The target is methylated-DNA--protein-cysteine methyltransferase from Lactobacillales, possibly a single domain of it: MKLTVPFGSIWLNADDEGLTRVSFFEIENHQTNRFTEQAADELTDYFAGKRTHFTIPLSIHSGTVFQQNVWAALYQIPYGETRSYLDIAQAVNSPKAVRAIGQANSKNPLPIIIPCHRVIGKNGKLTGYLGSSEQDGLSIKKFLLHIENVPVNDD

The starting design, a 66-residue minibinder: SENYSEDELRDINRLLERMAENIKDLKKELKKAIDDGDDDDADKTEKELITHIKTYNFALKTFRGV

Folding the sequences together gives this model.
């Protein structure tokens, strides 16, 4: 399913259990069902500023157990808040795994809904964003943080 | 202009309508916070209102302005 959003388009995919993918690039042979329709409605309200928490069921079958634990920890970051990579490493009981947290963030199958954009550098500096070139990814990350009223260090 | 399909235009118009509804609701919430003398809530609500007005104007430019 394609959804029009303020910065262009995103693509949604689901299986019979829940939402499986959010992509900033077109997904070929995607399934449209009640889960993609629910996600589209919730994301529309998120971009409109009317929603701060998602209720769409998620169906995640990819990633290692560690990566899935990271994505679960990301999902707990409240709207309008940020965490450092170290905060996430501590939340998954792997305080020395900061680089591996970055790798898990880059492989997030459900950006926006699993809020990897809420993980920022120690000094408030943005370090990149999933599924885009470094510059395009930073623009999307800045936009998401902006609508959540999170101050961003532009330096 | 824009070469949006009818389905894309429907999605755009729904998004813009929900943005306008949120801005209207934030204006009411701001007035209530000011009338109640809750300065912290008023400051927070004003920042949200400014953000979503800017987001609405950006969306208008993207879909209709260029």
């Amino acid at each position: 399913m394609k959804l029009t959003v303020p910065f262009g388009s995103i693509w949604l995919n689901a299986d019979d259990e829940g939402l499986t993918r959010v992509s900033f690039f077109e997904i070929e042979n995607h399934q449209t069902n009640r889960f993609t329709e629910q996600a589209a409605d919730e994301l529309t309200d998120y971009f409109a500023g009317k929603r701060t928490h998602f209720t769409i069921p998620l169906s995640i079958h990819s990633g290692t157990v560690f990566q899935q634990n990271v994505w679960a920890a990301l999902y707990q970051i409240p709207y309008g808040e940020t965490r450092s990579y170290l905060d996430i490493a501590q939340a998954v009981n792997s305080p020395k795994a900061v680089r591996a947290i970055g790798q898990a963030n880059s492989k997030n199958p459900l950006p926006i809904i699993i809020p990897c954009h809420r993980v920022i550098g120690k000094n408030g500096k943005l370090t990149g964003y999933l599924g885009s070139s470094e510059q395009d990814g930073l623009s999307i990350k800045k936009f998401l943080l902006h609508i959540e009223n999170v101050p961003v260090n532009d330096d | 202009s824009e070469n949006y399909s009818e389905d894309e235009l429907r999605d755009i118009n729904r998004l813009l309508e929900r943005m306008a509804e949120n801005i209207k609701d934030l204006k009411k919430e701001l007035k209530k916070a000011i009338d109640d003398g809750d300065d912290d809530d008023a400051d927070k609500t004003e920042k949200e209102l400014i953000t979503h007005i800017k987001t609405y104007n950006f969306a208008l430019k993207t879909f209709r302005g260029v």

The site combines a strand and loop near the target's N-terminus (Lys2 to Gly8) with two largely helical stretches, Asp41 to Lys50 and Phe143 to Asn149. The binder's first helix lies across the first two regions, while its second covers the third and reaches back to target Thr4 and Pro6.

All structures and effects on binding here are computed, not measured. Each mutant is made from and compared with the template, the best binder so far.

## Mutant 1: Asn22Val

Asn22Val brings a large predicted loss. In the binder's first helix, Asn22 hydrogen-bonds to the backbone of target Ala48 and rests against Gly49 and Lys50. Valine's side chain cannot make that bond and suits helices poorly, which may explain why the mutant has no reliable placement on the target.

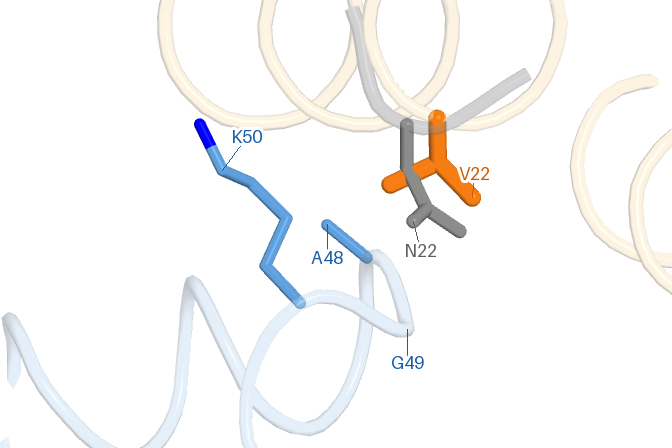
Asn22Val is shown with the old side chain gray, the new one orange, and target Ala48, Gly49 and Lys50 blue. Here and below, any dashes link polar atoms that lie close in one sampled model; only those that persist from model to model count as bonds in the text.

## Mutant 2: Glu8Leu + Leu15Pro

Glu8Leu + Leu15Pro gives a large predicted loss, with no dependable binding mode. Leucine cannot keep binder Glu8's salt bridge to target Lys2. Proline tends to break helices, and it replaces a leucine nestled among target Val5, Pro6, Thr44 and Phe47. Either change could be responsible.

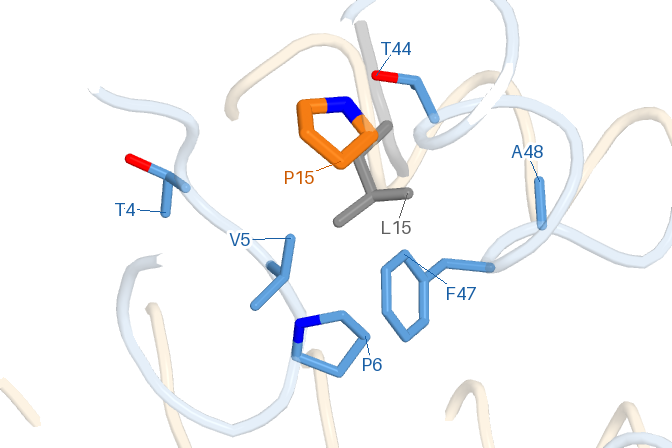
Leu15Pro, overlaid on the template's pose, is shown with target Thr4, Val5, Pro6, Thr44, Phe47 and Ala48.

## Mutant 3: Glu8Tyr + Glu48Arg

For Glu8Tyr + Glu48Arg, the predicted loss is large and the docking uncertain. Tyrosine lacks the charge that pairs with target Lys2, while arginine reverses a second-helix charge that only grazes target Asn149. Their effects cannot be separated.

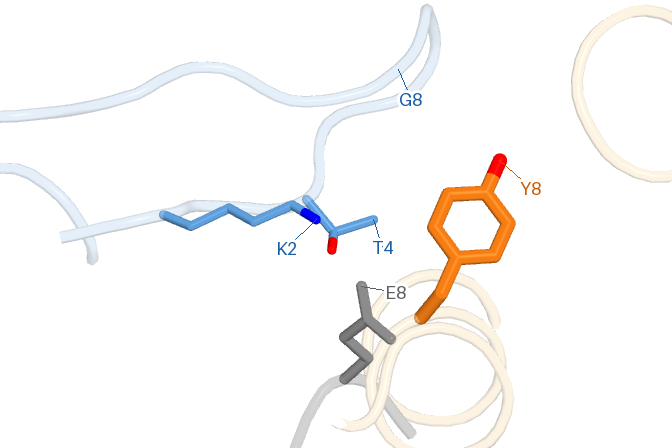
Glu8Tyr appears with target Lys2, Thr4 and Gly8.

## Mutant 4: Leu15Val

Leu15Val produces a predicted loss. Leucine reaches target Val5, Pro6, Thr44 and Phe47, whereas valine keeps only Thr44, apparently being too short to fill this largely nonpolar patch. Binder Thr55 also leaves target Ile147, and new contacts elsewhere with target Thr4, Pro6 and His146 do not compensate.

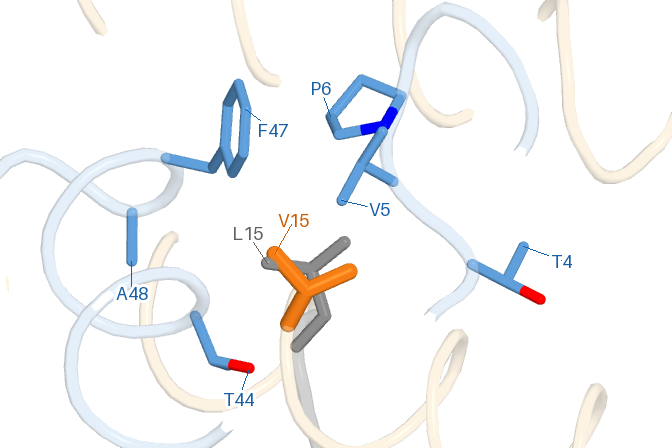
Leu15Val is drawn with target Thr4, Val5, Pro6, Thr44, Phe47 and Ala48.

## Mutant 5: Thr55Ile

Thr55Ile yields a predicted gain and enters the template. In the binder's second helix, threonine lies against target Phe143 and Ile147; isoleucine lies against His146 and Ile147. Both side chains are beta-branched, so the benefit plausibly comes from offering more hydrocarbon, and no hydroxyl, to a mostly hydrophobic surface. Binder Leu15 also gains contact with target Ala48.

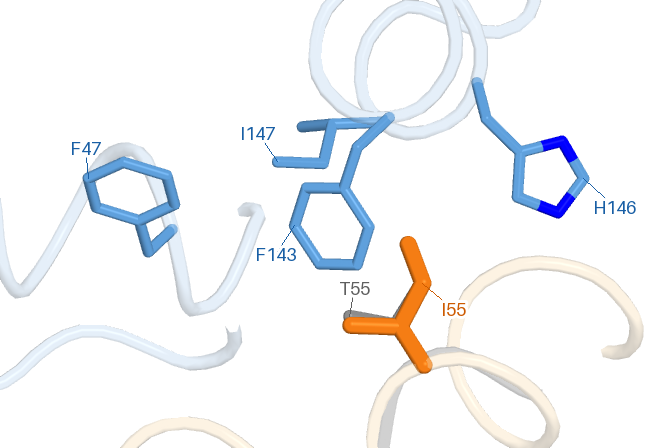
Thr55Ile is shown with target Phe47, Phe143, His146 and Ile147.

## Mutant 6: His52Arg

A large predicted loss follows His52Arg. In the template's second helix, His52 leans on target Ile147 and hydrogen-bonds to its backbone. Long, charged arginine may fit less well than the compact ring, though the mutant's own contacts are too uncertain to read.

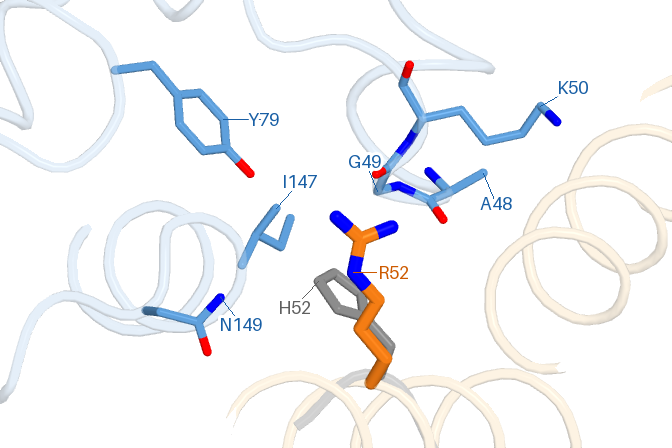
His52Arg, overlaid on the template's pose, appears with target Ala48, Gly49, Lys50, Tyr79, Ile147 and Asn149.

## Mutant 7: Asn22Val

On the template carrying Ile55, Asn22Val again causes a large predicted loss and leaves the complex unresolved. The improved second helix evidently cannot make up for removing asparagine, with its hydrogen bond to the backbone of target Ala48.

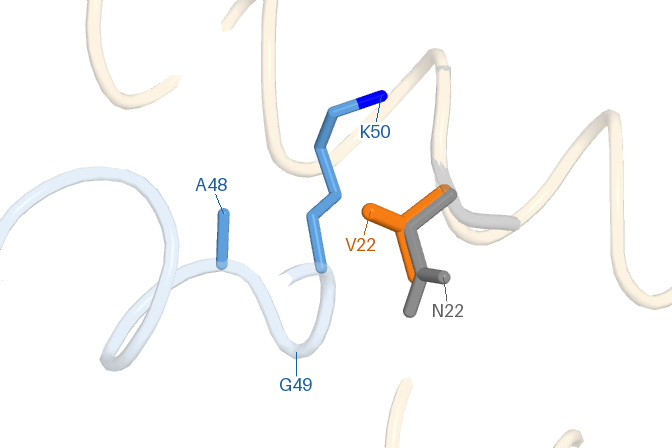
Asn22Val, overlaid on the template's pose, is drawn with target Ala48, Gly49 and Lys50.

## Mutant 8: Met19Glu + Thr62Ala

Met19Glu + Thr62Ala results in a large predicted loss, without a trustworthy pose. Binder Met19 covers target Ala48, while binder Thr62 only brushes target Pro6. Putting a carboxylate against alanine's methyl group could be costly, but neither change is tested alone.

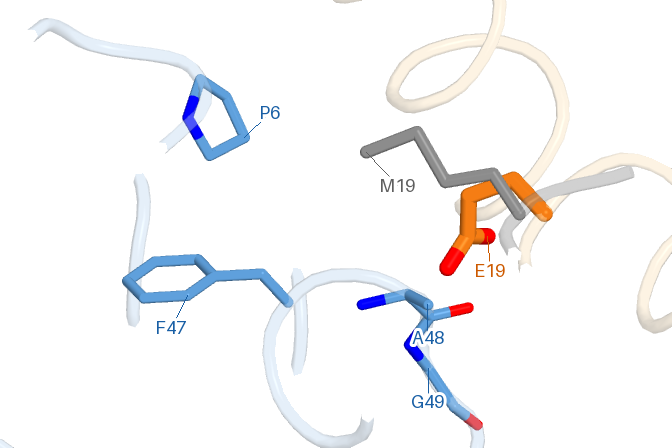
Met19Glu, overlaid on the template's pose, is shown with target Pro6, Phe47, Ala48 and Gly49.

## Mutant 9: Leu15Asp

With Leu15Asp comes a large predicted loss, and the binder cannot be placed reliably. The template's leucine sits among target Pro6, Thr44, Phe47 and Ala48. Aspartate is short, like valine, and would also bury a charge there, which may account for its heavier penalty.

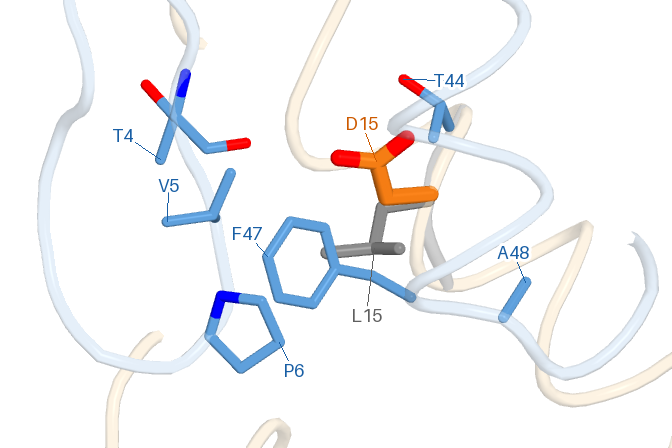
Leu15Asp, overlaid on the template's pose, appears with target Thr4, Val5, Pro6, Thr44, Phe47 and Ala48.

## Mutant 10: Glu48Thr

Glu48Thr leads to a large predicted loss. Glutamate only skims target Asn149, and threonine has no lasting partner, yet the binder shifts and its Thr51 no longer rests against Asn149. The cause may be indirect, with beta-branched threonine unsettling the second helix.

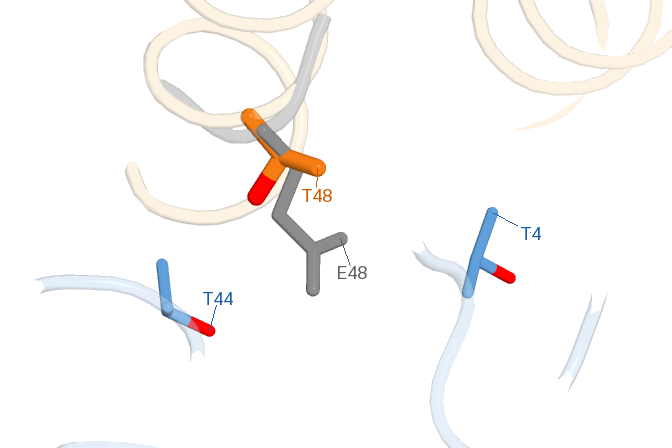
Glu48Thr is shown with target Thr4 and Thr44, the template overlaid on the mutant's pose.

## Mutant 11: Glu2Lys

The predicted loss from Glu2Lys is large, and the binding mode becomes uncertain. Binder Glu2 lies in a loop with no persistent hold on the target, so contacts do not explain the cost of reversing its charge.

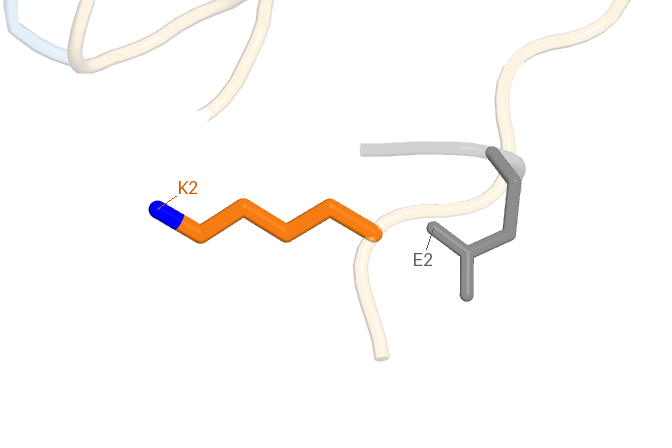
Glu2Lys is overlaid on the template's pose, with no target residue near enough to draw.

## Mutant 12: Asp11Ile

Asp11Ile incurs a large predicted loss. In the template's first helix, Asp11 hydrogen-bonds to the backbone of Thr4 in the target's strand. Isoleucine has no polar side-chain atom to take over, a possible reason why no convincing complex emerges.

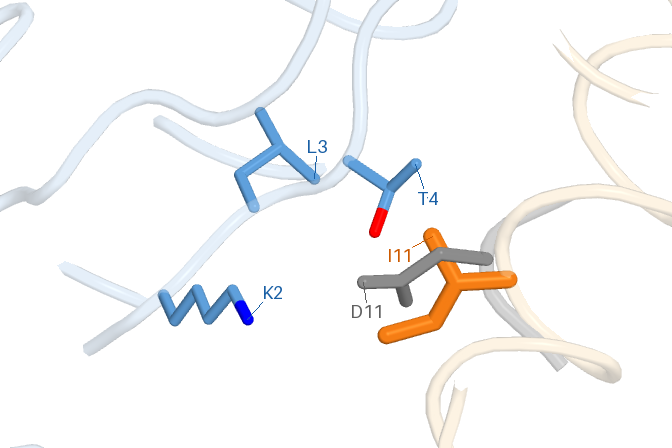
Asp11Ile appears with target Lys2, Leu3 and Thr4.

## Mutant 13: Lys47Ser

Lys47Ser gives a predicted gain and joins Ile55 in the template. The second-helix lysine scarcely meets target Asn149, whereas serine hydrogen-bonds to it, suggesting that a short hydroxyl side chain suits this amide better. Elsewhere, binder Arg14 gains a hydrogen bond to target Thr44, while binder Thr51 loses its packing against Asn149.

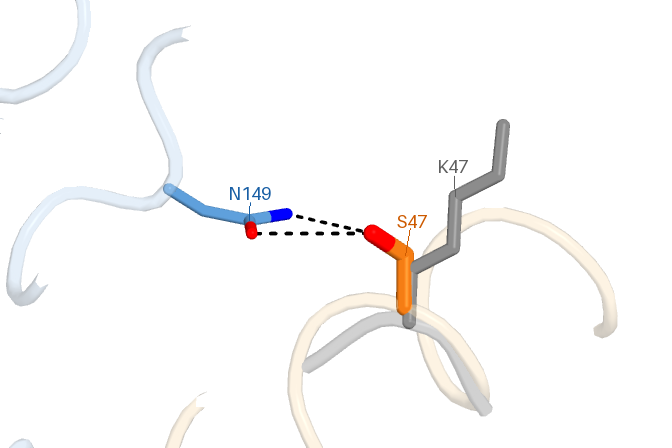
Lys47Ser is drawn with target Asn149.

## Mutant 14: His52Arg

Repeated with Ser47 present, His52Arg still shows a large predicted loss. Arginine keeps the backbone hydrogen bond to target Ile147, touches Gly49 and bonds to Tyr79, but gives up histidine's packing against Ile147. Binder Arg14, Arg18 and Asn22 each lose a contact, although binder Asp11 and Thr51 add packing. The new interactions seem not to repay those displaced.

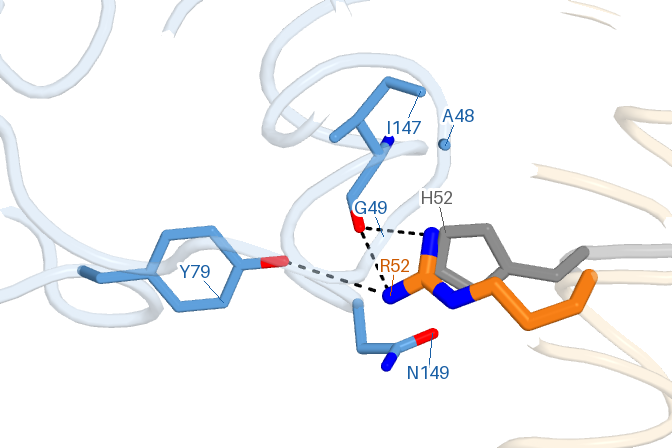
His52Arg is shown with target Ala48, Gly49, Tyr79, Ile147 and Asn149.

## Mutant 15: Glu8Tyr + Phe58Ile

Glu8Tyr + Phe58Ile carries a large predicted loss and leaves the pose in doubt. Tyrosine cannot form the salt bridge to target Lys2, and isoleucine removes the second-helix ring that spans target Pro6 and Phe143. Either or both may matter.

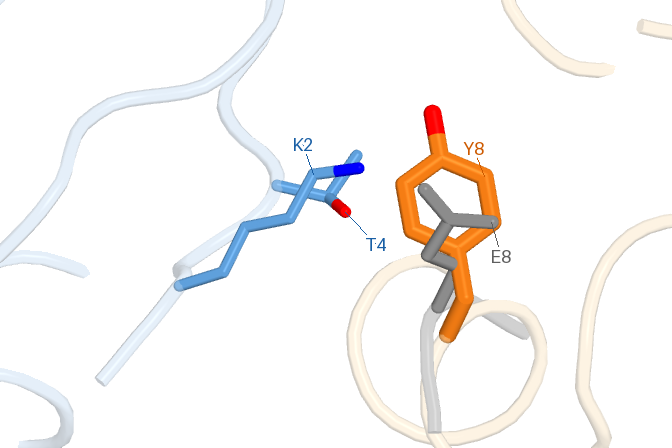
Glu8Tyr, overlaid on the template's pose, appears with target Lys2 and Thr4.

## Mutant 16: Glu8Lys + Phe58Leu

For Glu8Lys + Phe58Leu, the result is a large predicted loss with no clear docking. The new lysine may repel target Lys2, and leucine, though hydrophobic, may be too small to bridge target Pro6 and Phe143. Again, neither change is isolated.

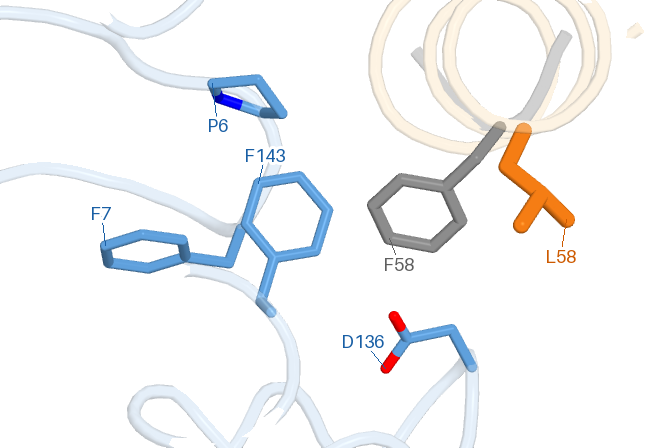
Phe58Leu, overlaid on the template's pose, is drawn with target Pro6, Phe7, Asp136 and Phe143.

## Mutant 17: Glu48Gln + Thr62Lys

Glu48Gln + Thr62Lys delivers a predicted gain, and both changes enter the template. Glutamine, like glutamate, only grazes target Asn149, keeping the same length without the charge. Lysine settles against target Pro6, which threonine hardly reaches, perhaps using its hydrocarbon stem. That contact may help, but the credit belongs to the pair.

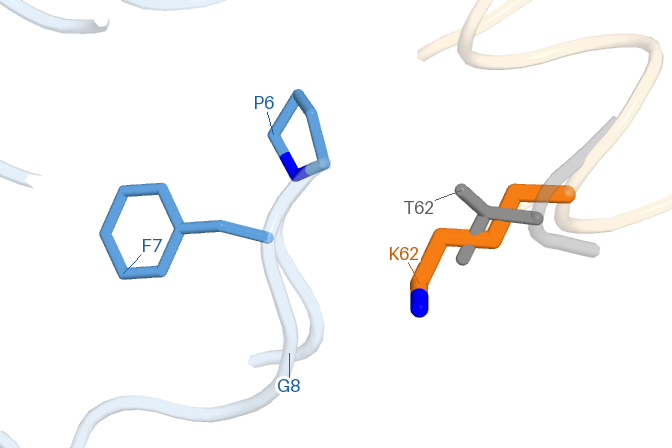
Thr62Lys is shown with target Pro6, Phe7 and Gly8.

## Mutant 18: Ile55Met

Ile55Met is predicted to be about neutral, so the template keeps isoleucine. Methionine retains contact with target His146 and trades Ile147 for Phe143. This surface appears to accept hydrophobic side chains of different shapes.

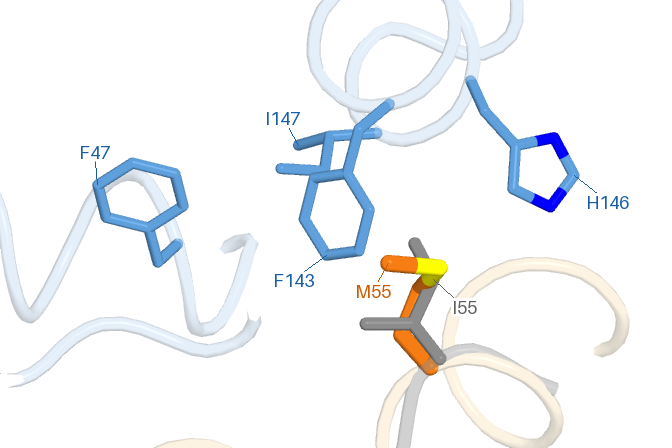
Ile55Met appears with target Phe47, Phe143, His146 and Ile147.

## The design and its site

The best design carries Lys47Ser + Glu48Gln + Thr55Ile + Thr62Lys, with a confidently modelled interface and a large predicted gain over the start.

Its sequence is: SENYSEDELRDINRLLERMAENIKDLKKELKKAIDDGDDDDADKTESQLITHIKIYNFALKKFRGV

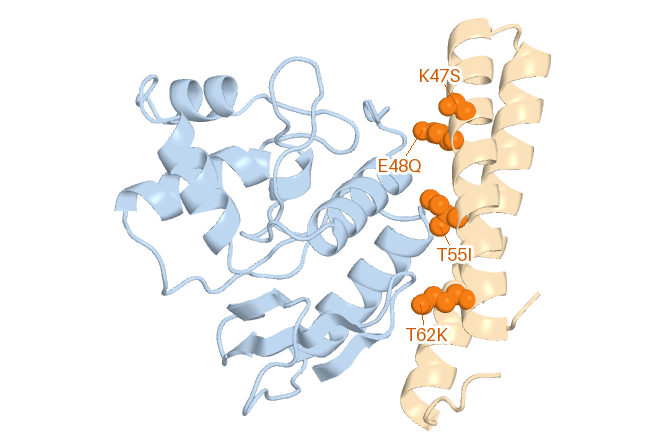
The final complex shows the target in pale blue, the binder in pale orange, and side chains that differ from the start as orange spheres.

On the binder's first helix, the predictions favor a hydrophobic side chain with leucine's reach at position 15, between target Pro6 and Phe47. They also favor polar Asp11 and Asn22 on either side, bonding to the target's backbone. Binder Arg18 and Glu21 form salt bridges but are never varied. Binder Glu8, Met19 and Phe58 look worth keeping, though they are changed only in pairs.

On the second helix, the predictions favor histidine at 52 against target Ile147, isoleucine or methionine at 55 beside target His146, and a small hydrogen-bonding serine at 47 for target Asn149. Binder Gln48 and Lys62 are favored together.

They argue against short or charged side chains at binder position 15, branched hydrophobic ones at 11 and 22, and arginine at 52. Glu48Thr and Glu2Lys add a caution: even a position with little or no target contact can be the source of a large predicted loss.